Swapping residues in a minibinder against a DUF4325 protein

The target is the DUF4325 domain-containing protein from Coriobacteriia.

Target sequence: MVIHMNTFGTSLVTRSAGRSAFSQISQAFDSSSQDVVTFDFEGVNTITSSFADEVFGRLAYELGFNELRRRTTFTHISTFWATIVRSAIDARSLEKVAPLGRS

Starting binder sequence: NESSAEELLSVFERLLDEDPDELIRFINELLNNEEGKEMFEKLMESPERRSAFIKLFKAFIKRNPGGKRIFERFSKEAQRVLERFKDEIV

The predicted pose of the binder on its target:
Amino acid sequence: MVIHMNTFGTSLVTRSAGRSAFSQISQAFDSSSQDVVTFDFEGVNTITSSFADEVFGRLAYELGFNELRRRTTFTHISTFWATIVRSAIDARSLEKVAPLGRS
Amino acid sequence: NESSAEELLSVFERLLDEDPDELIRFINELLNNEEGKEMFEKLMESPERRSAFIKLFKAFIKRNPGGKRIFERFSKEAQRVLERFKDEIV
Repeated sequence: MVIHMNTFGTSLVTRSAGRSAFSQISQAFDSSSQDVVTFDFEGVNTITSSFADEVFGRLAYELGFNELRRRTTFTHISTFWATIVRSAIDARSLEKVAPLGRS
Repeated sequence: NESSAEELLSVFERLLDEDPDELIRFINELLNNEEGKEMFEKLMESPERRSAFIKLFKAFIKRNPGGKRIFERFSKEAQRVLERFKDEIV
């Protein structure tokens, strides 16, 4: 299943916008528990750490890092913006501490 | 590109209004990445957009209880880039 992030705007900025998007995204996850979810960023020019935290950070917190990785993929996102998303996921992963150094 | 530059200014304005701490984080993230730095430099190439950013940054400093010392909370790379406009900000 594909979630088009541009339906939430071309600039994904505020925590309140992120909370609204998360509400819709989490319902899609509940209805598709077996399917891989693709987040498509086509048409999205900006995502802030605040928005990413309220969506992808919360997904990581609620699902756990391994389950999130198993169930999700990302497409049409540049390296810079992907780094912001990844940082939000890492920050919210349970017991996440500074870089492991290992692994 | 021009539309990314305009959206970047819009993002700065919204963060200033809603989450000034995130504005600092966003600028640091932007200016510590080559793609992000290129987007910012293109924004500042336009005299009109540069003026708009300077006004925004002055408002940010004025609204922050730490005043001018908030500049020190930016990364070294961000400070270096922003230093070029410091006289206009003061």

All structures and binding outcomes here are computational estimates, and none has been measured in an experiment.

1. What does Phe26→Pro do to the starting design? Phe26, in the binder's second helix, rests against the target's Thr46, Thr48 and Trp81. This candidate is predicted to bind much more weakly, so the starting design remains the running best. It cannot be placed reliably on the target. Proline removes the aromatic ring and lacks the backbone NH that a helix needs, so it probably harms both contact and fold.

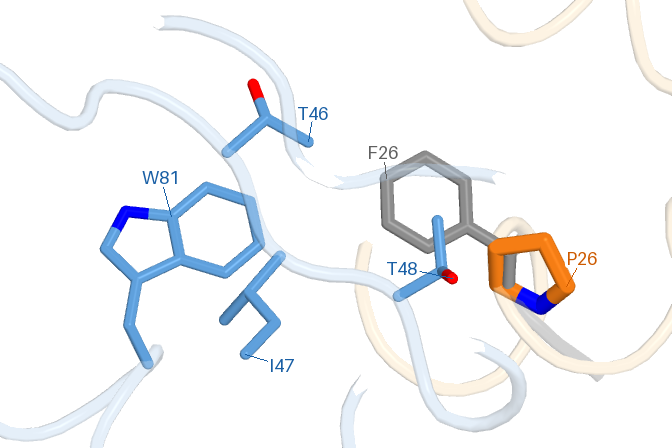
Phe26→Pro overlaid on the earlier pose, with the old side chain gray, the new one orange, and target Thr46, Ile47, Thr48 and Trp81 blue. Here and below, any dashes link polar atoms that lie close in one sampled model; a bond that most other predictions lack is treated as absent in the text.

2. How does Met39→Val fare? Met39 reaches from the binder's third helix to the target's Phe80 and Trp81. The candidate is predicted to bind more weakly and is set aside. Its position on the target is uncertain, but short, branched valine may be unable to reach rings that a flexible methionine can fit around.

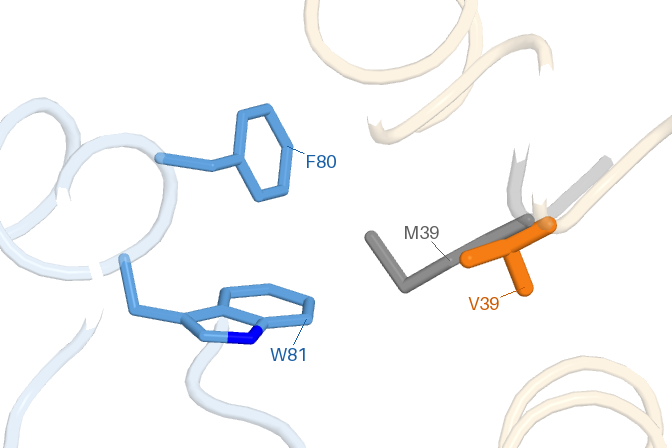
Met39→Val overlaid on the earlier pose, beside target Phe80 and Trp81.

3. What comes of Asn33→Val/Gly36→Leu? The binder's loop residue Asn33 lies against target Phe80, which Gly36 in the third helix only grazes. With both swaps, the binder is predicted to bind more weakly. No dependable arrangement emerges. Leucine may crowd the space glycine leaves open, or valine may suit the loop poorly; their effects cannot be separated.

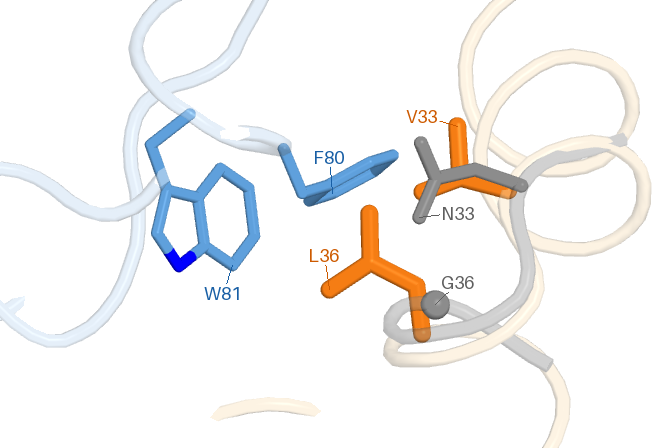
Asn33→Val/Gly36→Leu overlaid on the earlier pose, near target Phe80 and Trp81.

4. What about Glu7→Asn/Leu15→Asp, in the binder's first helix? Glu7 hydrogen-bonds to the target's Thr10, Ser11 and Asn45, while Leu15 touches target Val13. The prediction is that this candidate binds much more weakly. Its contacts are unresolved. Asparagine may be too short for glutamate's hydrogen bonds, and aspartate would put a charge against a nonpolar side chain.

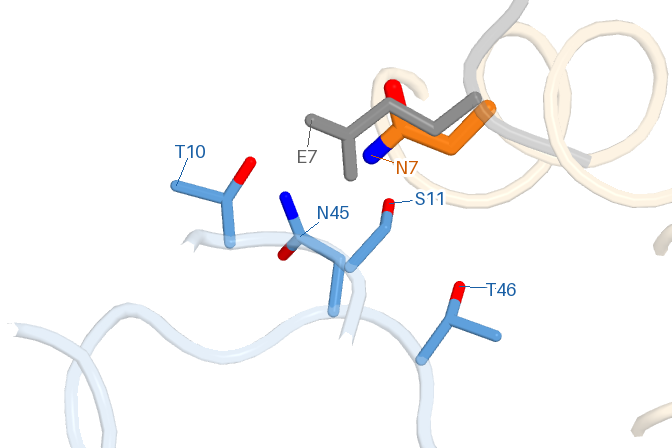
Glu7→Asn overlaid on the earlier pose, with target Thr10, Ser11, Asn45 and Thr46.

5. What happens with Arg14→Gln? Arg14, in the binder's first helix, leans on target Val13. This candidate is predicted to bind more tightly and becomes the running best, carrying Gln14 forward. Glutamine keeps the Val13 contact. Nearby, binder Glu18 now touches target Arg15 and hydrogen-bonds to the backbone of target Arg15 and Ser16, although binder Glu22 and Phe26 lose some packing. Removing a positive charge may help this helix settle near the target's arginine.

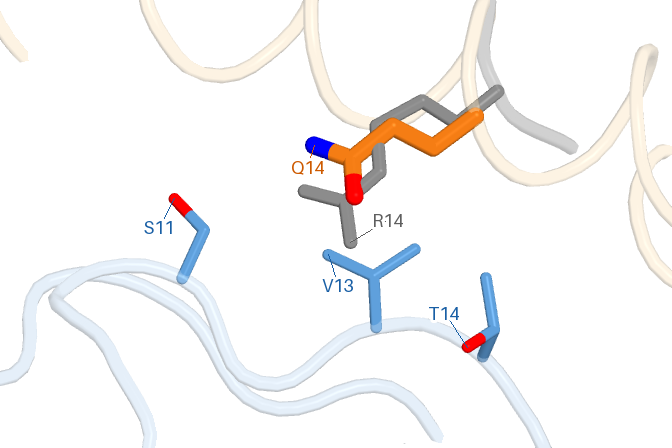
Arg14→Gln with target Ser11, Val13 and Thr14.

6. How does the binder respond to Leu15→Asn? Its Leu15 makes a nonpolar contact with target Val13. Compared with the running best, the candidate is predicted to bind much more weakly. It has no trustworthy placement. A polar amide probably pays a price for leaving water here, since a valine side chain offers it no hydrogen bond in return.

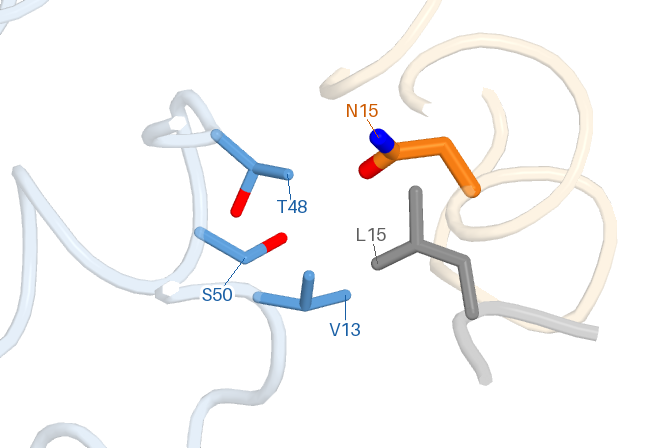
Leu15→Asn with target Val13, Thr48 and Ser50.

7. Where does Leu15→Met/Glu18→Arg lead? Binder Leu15 touches target Val13, and Glu18, a helical turn along, meets the target's Thr14, Arg15 and Ser16. The resulting binder is predicted to bind far more weakly. How it would sit is unclear. Arginine cannot accept hydrogen bonds as glutamate does and may repel target Arg15, though methionine could share the blame.

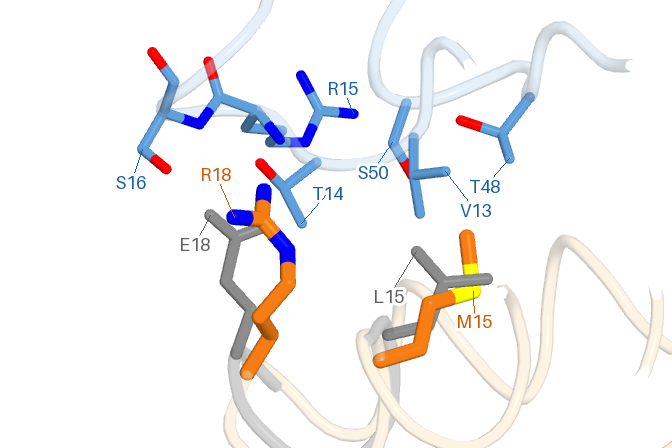
Leu15→Met/Glu18→Arg overlaid on the earlier pose, with target Val13, Thr14, Arg15, Ser16, Thr48 and Ser50.

8. What does Leu15→Met/Glu29→Asp change? Binder Leu15 sits against target Val13, and Glu29 in the second helix hydrogen-bonds to target Ser49. This candidate is predicted to bind more weakly. Both new residues keep those contacts, with Met15 also reaching target Thr48 and Asp29 reaching target Ile84. However, binder Glu18 loses its backbone hydrogen bonds and its packing against target Arg15. The added contacts may not repay that shift.

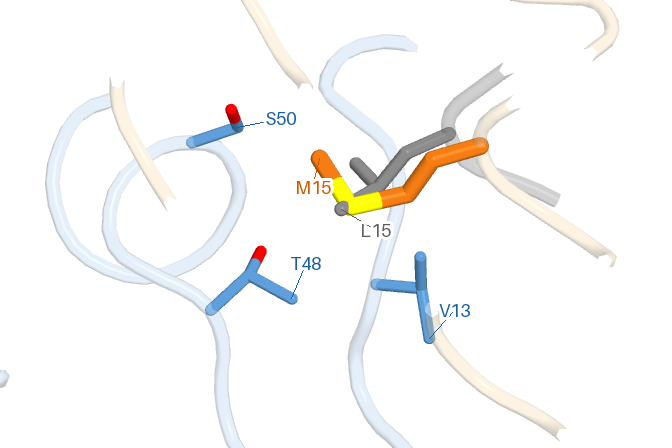
Leu15→Met with target Val13, Thr48 and Ser50.

9. What is the effect of Glu18→His? Binder Glu18 lies along target Thr14 and Arg15, hydrogen-bonding to the target's backbone at Arg15 and Ser16 and to the Ser16 side chain. With histidine, the binder is predicted to bind much more weakly. No reliable complex results. A mostly neutral ring is probably a poor substitute for a carboxylate at the start of a target helix, where exposed backbone NH groups favor negative charge.

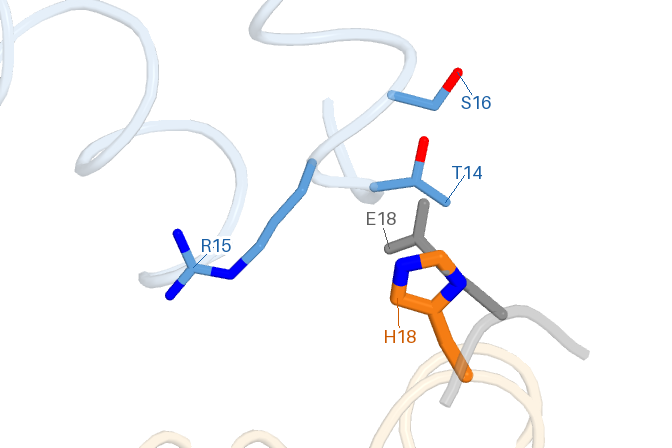
Glu18→His with target Thr14, Arg15 and Ser16.

10. How does Glu7→Ala/Glu22→Asp compare? Binder Glu7 hydrogen-bonds to target Thr10, Ser11 and Asn45; Glu22, in the second helix, forms a salt bridge with target Arg15 and a hydrogen bond with target Ser50. The candidate is predicted to bind more weakly. Asp22 keeps both of those interactions, whereas Ala7 merely brushes target Thr46. The missing Glu7 hydrogen bonds are a plausible cause, but contacts also shift at binder Val11 and Glu18, and neither swap is tested alone.

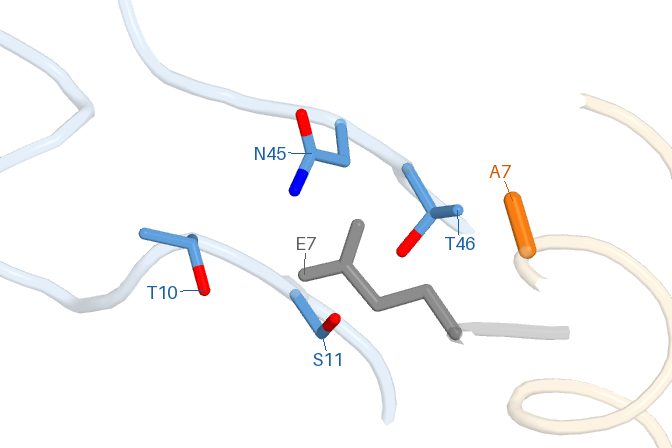
Glu7→Ala with target Thr10, Ser11, Asn45 and Thr46.

11. What follows from Glu18→Gln/Leu30→Ile? Binder Glu18 engages target Thr14, Arg15 and Ser16, while Leu30 in the second helix touches target Phe80. This pairing is predicted to bind more weakly. Ile30 still meets Phe80, but Gln18 retains only the Thr14 contact. Since glutamine is about the size of glutamate, the lost charge may matter, although a cost from isoleucine cannot be excluded.

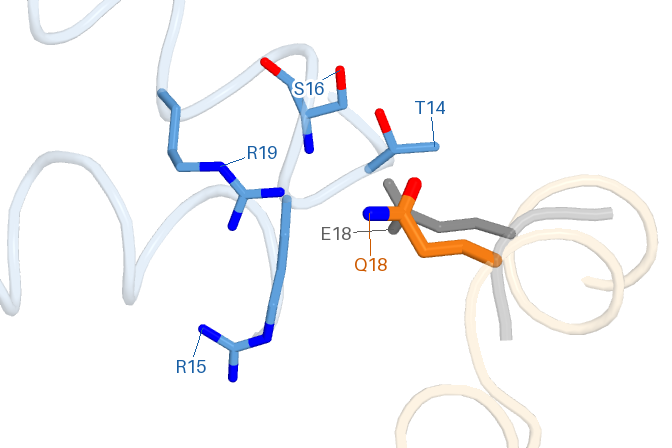
Glu18→Gln with target Thr14, Arg15, Ser16 and Arg19.

12. What about Arg25→Gln/Phe26→Asn, in the binder's second helix? Arg25 hydrogen-bonds to target Ser49 and sits near the like-charged target Arg15, while Phe26 rests on target Thr48 and Trp81. The candidate is predicted to bind more weakly. Gln25 hardly reaches the target, Asn26 hydrogen-bonds to target Ser49 and Ser50, and binder Glu18 loses its hold on the target backbone. The new polar contacts and the relief of repulsion apparently fail to offset these losses and the missing ring.

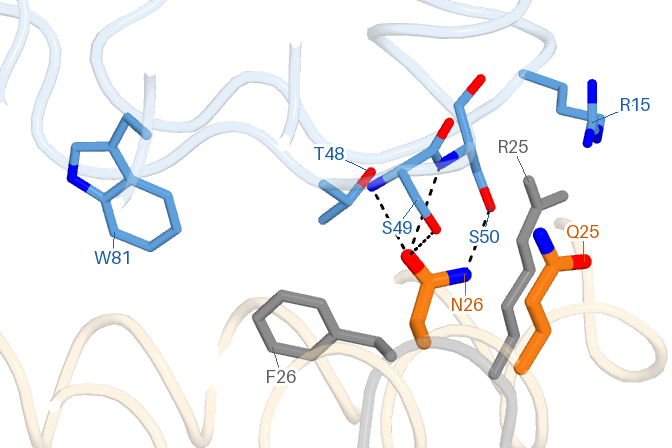
Arg25→Gln/Phe26→Asn with target Arg15, Thr48, Ser49, Ser50 and Trp81.

13. How does Val11→Ile/Gly36→Ile turn out? Val11 in the binder's first helix nestles against target Val13 and Thr46, and binder Gly36 skims target Phe80. The prediction is that this candidate binds much more weakly. Its placement is unreliable. Both swaps add bulk, so crowding at either site is possible; the earlier candidate with leucine at position 36 fits that reading without proving it.

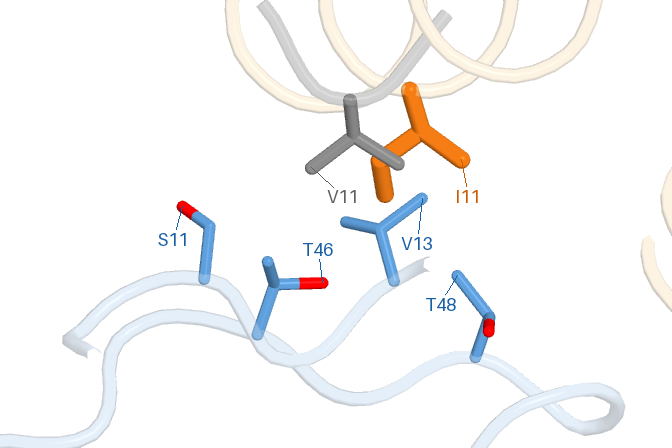
Val11→Ile with target Ser11, Val13, Thr46 and Thr48.

14. What does Glu18→Arg/Glu35→Ala do? Binder Glu18 contacts target Thr14, Arg15 and Ser16, and Glu35 in the third helix lies against target Phe80. So altered, the binder is predicted to bind far more weakly. Its new contacts cannot be established. Repulsion between Arg18 and target Arg15 would fit the other swaps at position 18, but trimming Glu35 may also contribute.

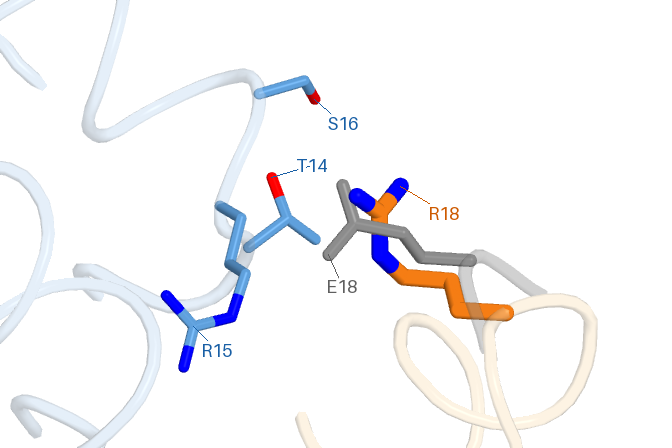
Glu18→Arg overlaid on the earlier pose, with target Thr14, Arg15 and Ser16.

15. What comes of Asp21→Ala/Glu29→Phe, in the binder's second helix? Asp21 has no consistent contact with the target, and Glu29 hydrogen-bonds to target Ser49. This candidate is predicted to bind much more tightly and becomes the running best, with both swaps kept alongside Gln14. Phe29 settles against the target's Phe80, Trp81, Thr83 and Ile84, while Ala21 still has no regular partner. Binder Asp19 gains a hydrogen bond to target Ser50, and binder Glu22 engages target Thr48 and the Ser49 backbone, although binder Glu18 gives up its backbone hydrogen bonds. Covering a largely nonpolar patch with a ring is the likeliest explanation, but the two swaps are not tested separately.

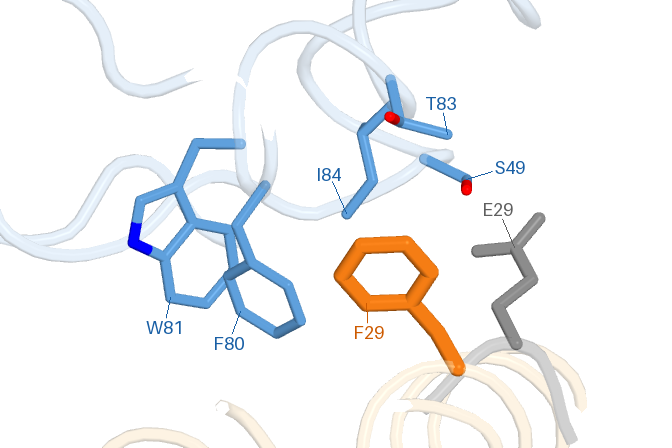
Glu29→Phe with target Ser49, Phe80, Trp81, Thr83 and Ile84.

16. How does Glu22→Tyr fare? Binder Glu22 now fits against target Thr48, Ser49 and Ser50, hydrogen-bonding to the backbone of both serines and to the Ser50 side chain. With tyrosine, the binder is predicted to bind much more weakly. Tyr22 touches target Arg15 and Ser50 without those hydrogen bonds, and binder Asp19 and Arg25 also lose theirs to Ser50. Although binder Glu18 and Phe26 gain contacts, the bulky ring probably disrupts a polar network built around the carboxylate.

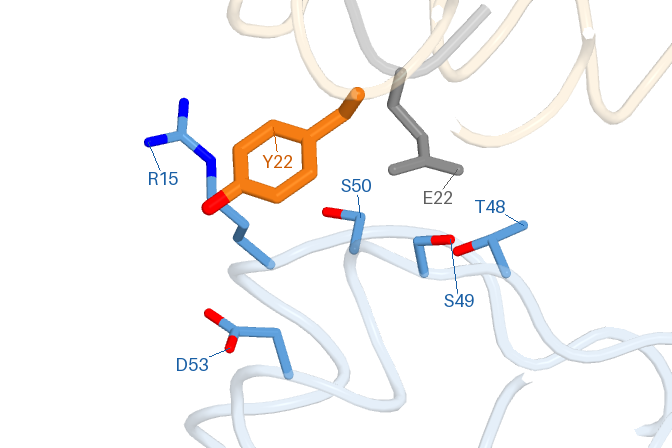
Glu22→Tyr with target Arg15, Thr48, Ser49, Ser50 and Asp53.

17. What happens with Leu15→Glu/Arg25→Asp? Binder Leu15 touches target Val13, while binder Arg25 hydrogen-bonds to target Ser50 and lies near target Arg15. The candidate is predicted to bind much more weakly and is not kept. Glu15 still touches Val13 and adds a hydrogen bond to Ser50, but Asp25 scarcely reaches target Ser49. Binder Glu22 trades its contacts with target Thr48 and the Ser49 backbone for a salt bridge to Arg15, and binder Asp19 lets go of Ser50. A charge beside valine, repulsion among the binder's clustered acids, or both may be responsible.

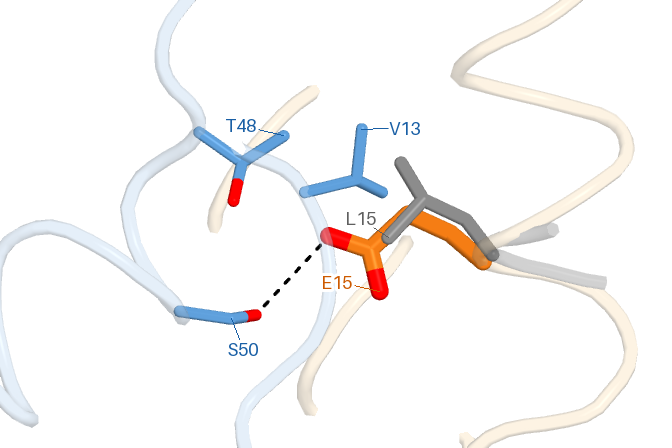
Leu15→Glu with target Val13, Thr48 and Ser50.

The best design overall is candidate 15, which carries Arg14→Gln/Asp21→Ala/Glu29→Phe. It is predicted to bind much more tightly than the starting design, and its interface is modelled with confidence.

Final binder sequence: NESSAEELLSVFEQLLDEDPAELIRFINFLLNNEEGKEMFEKLMESPERRSAFIKLFKAFIKRNPGGKRIFERFSKEAQRVLERFKDEIV

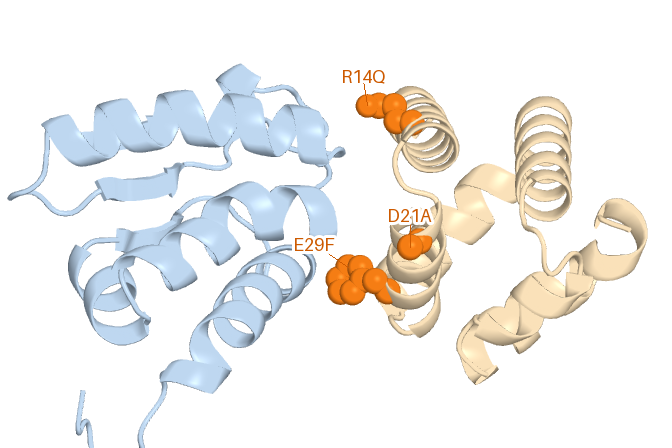
The whole final complex, with the target pale blue, the binder pale orange and the side chains that differ from the start as orange spheres.

What does this target want from a binder? The predictions favor nonpolar cover for two areas. Around the target's Phe80, Trp81 and Ile84, they favor aromatic rings at binder positions 26 and 29, supported by Leu30 and a long, flexible Met39; the largest gain comes with Phe29, introduced together with Ala21. At target Val13, they favor the binder's compact Val11 and nonpolar Leu15, with neutral glutamine preferred to arginine at position 14.

For the target's polar groups, the predictions favor glutamates on the binder: Glu7 facing Thr10, Ser11 and Asn45, and Glu22 facing Ser49 and Ser50, helped by binder Asp19 and Arg25. Every candidate that replaces binder Glu18 is also predicted to bind more weakly, although in the final design that residue only rests against target Thr14.

The predictions argue against proline at binder position 26, valine at 39, tyrosine at 22, histidine or arginine at 18, and polar or acidic residues at 15. Less certainly, because the swaps come in pairs, they disfavor shortening Glu7, replacing Arg25 and adding bulk at 11 or 36. New contacts are not enough in themselves: several candidates gain some while disturbing others, and are predicted to bind more weakly.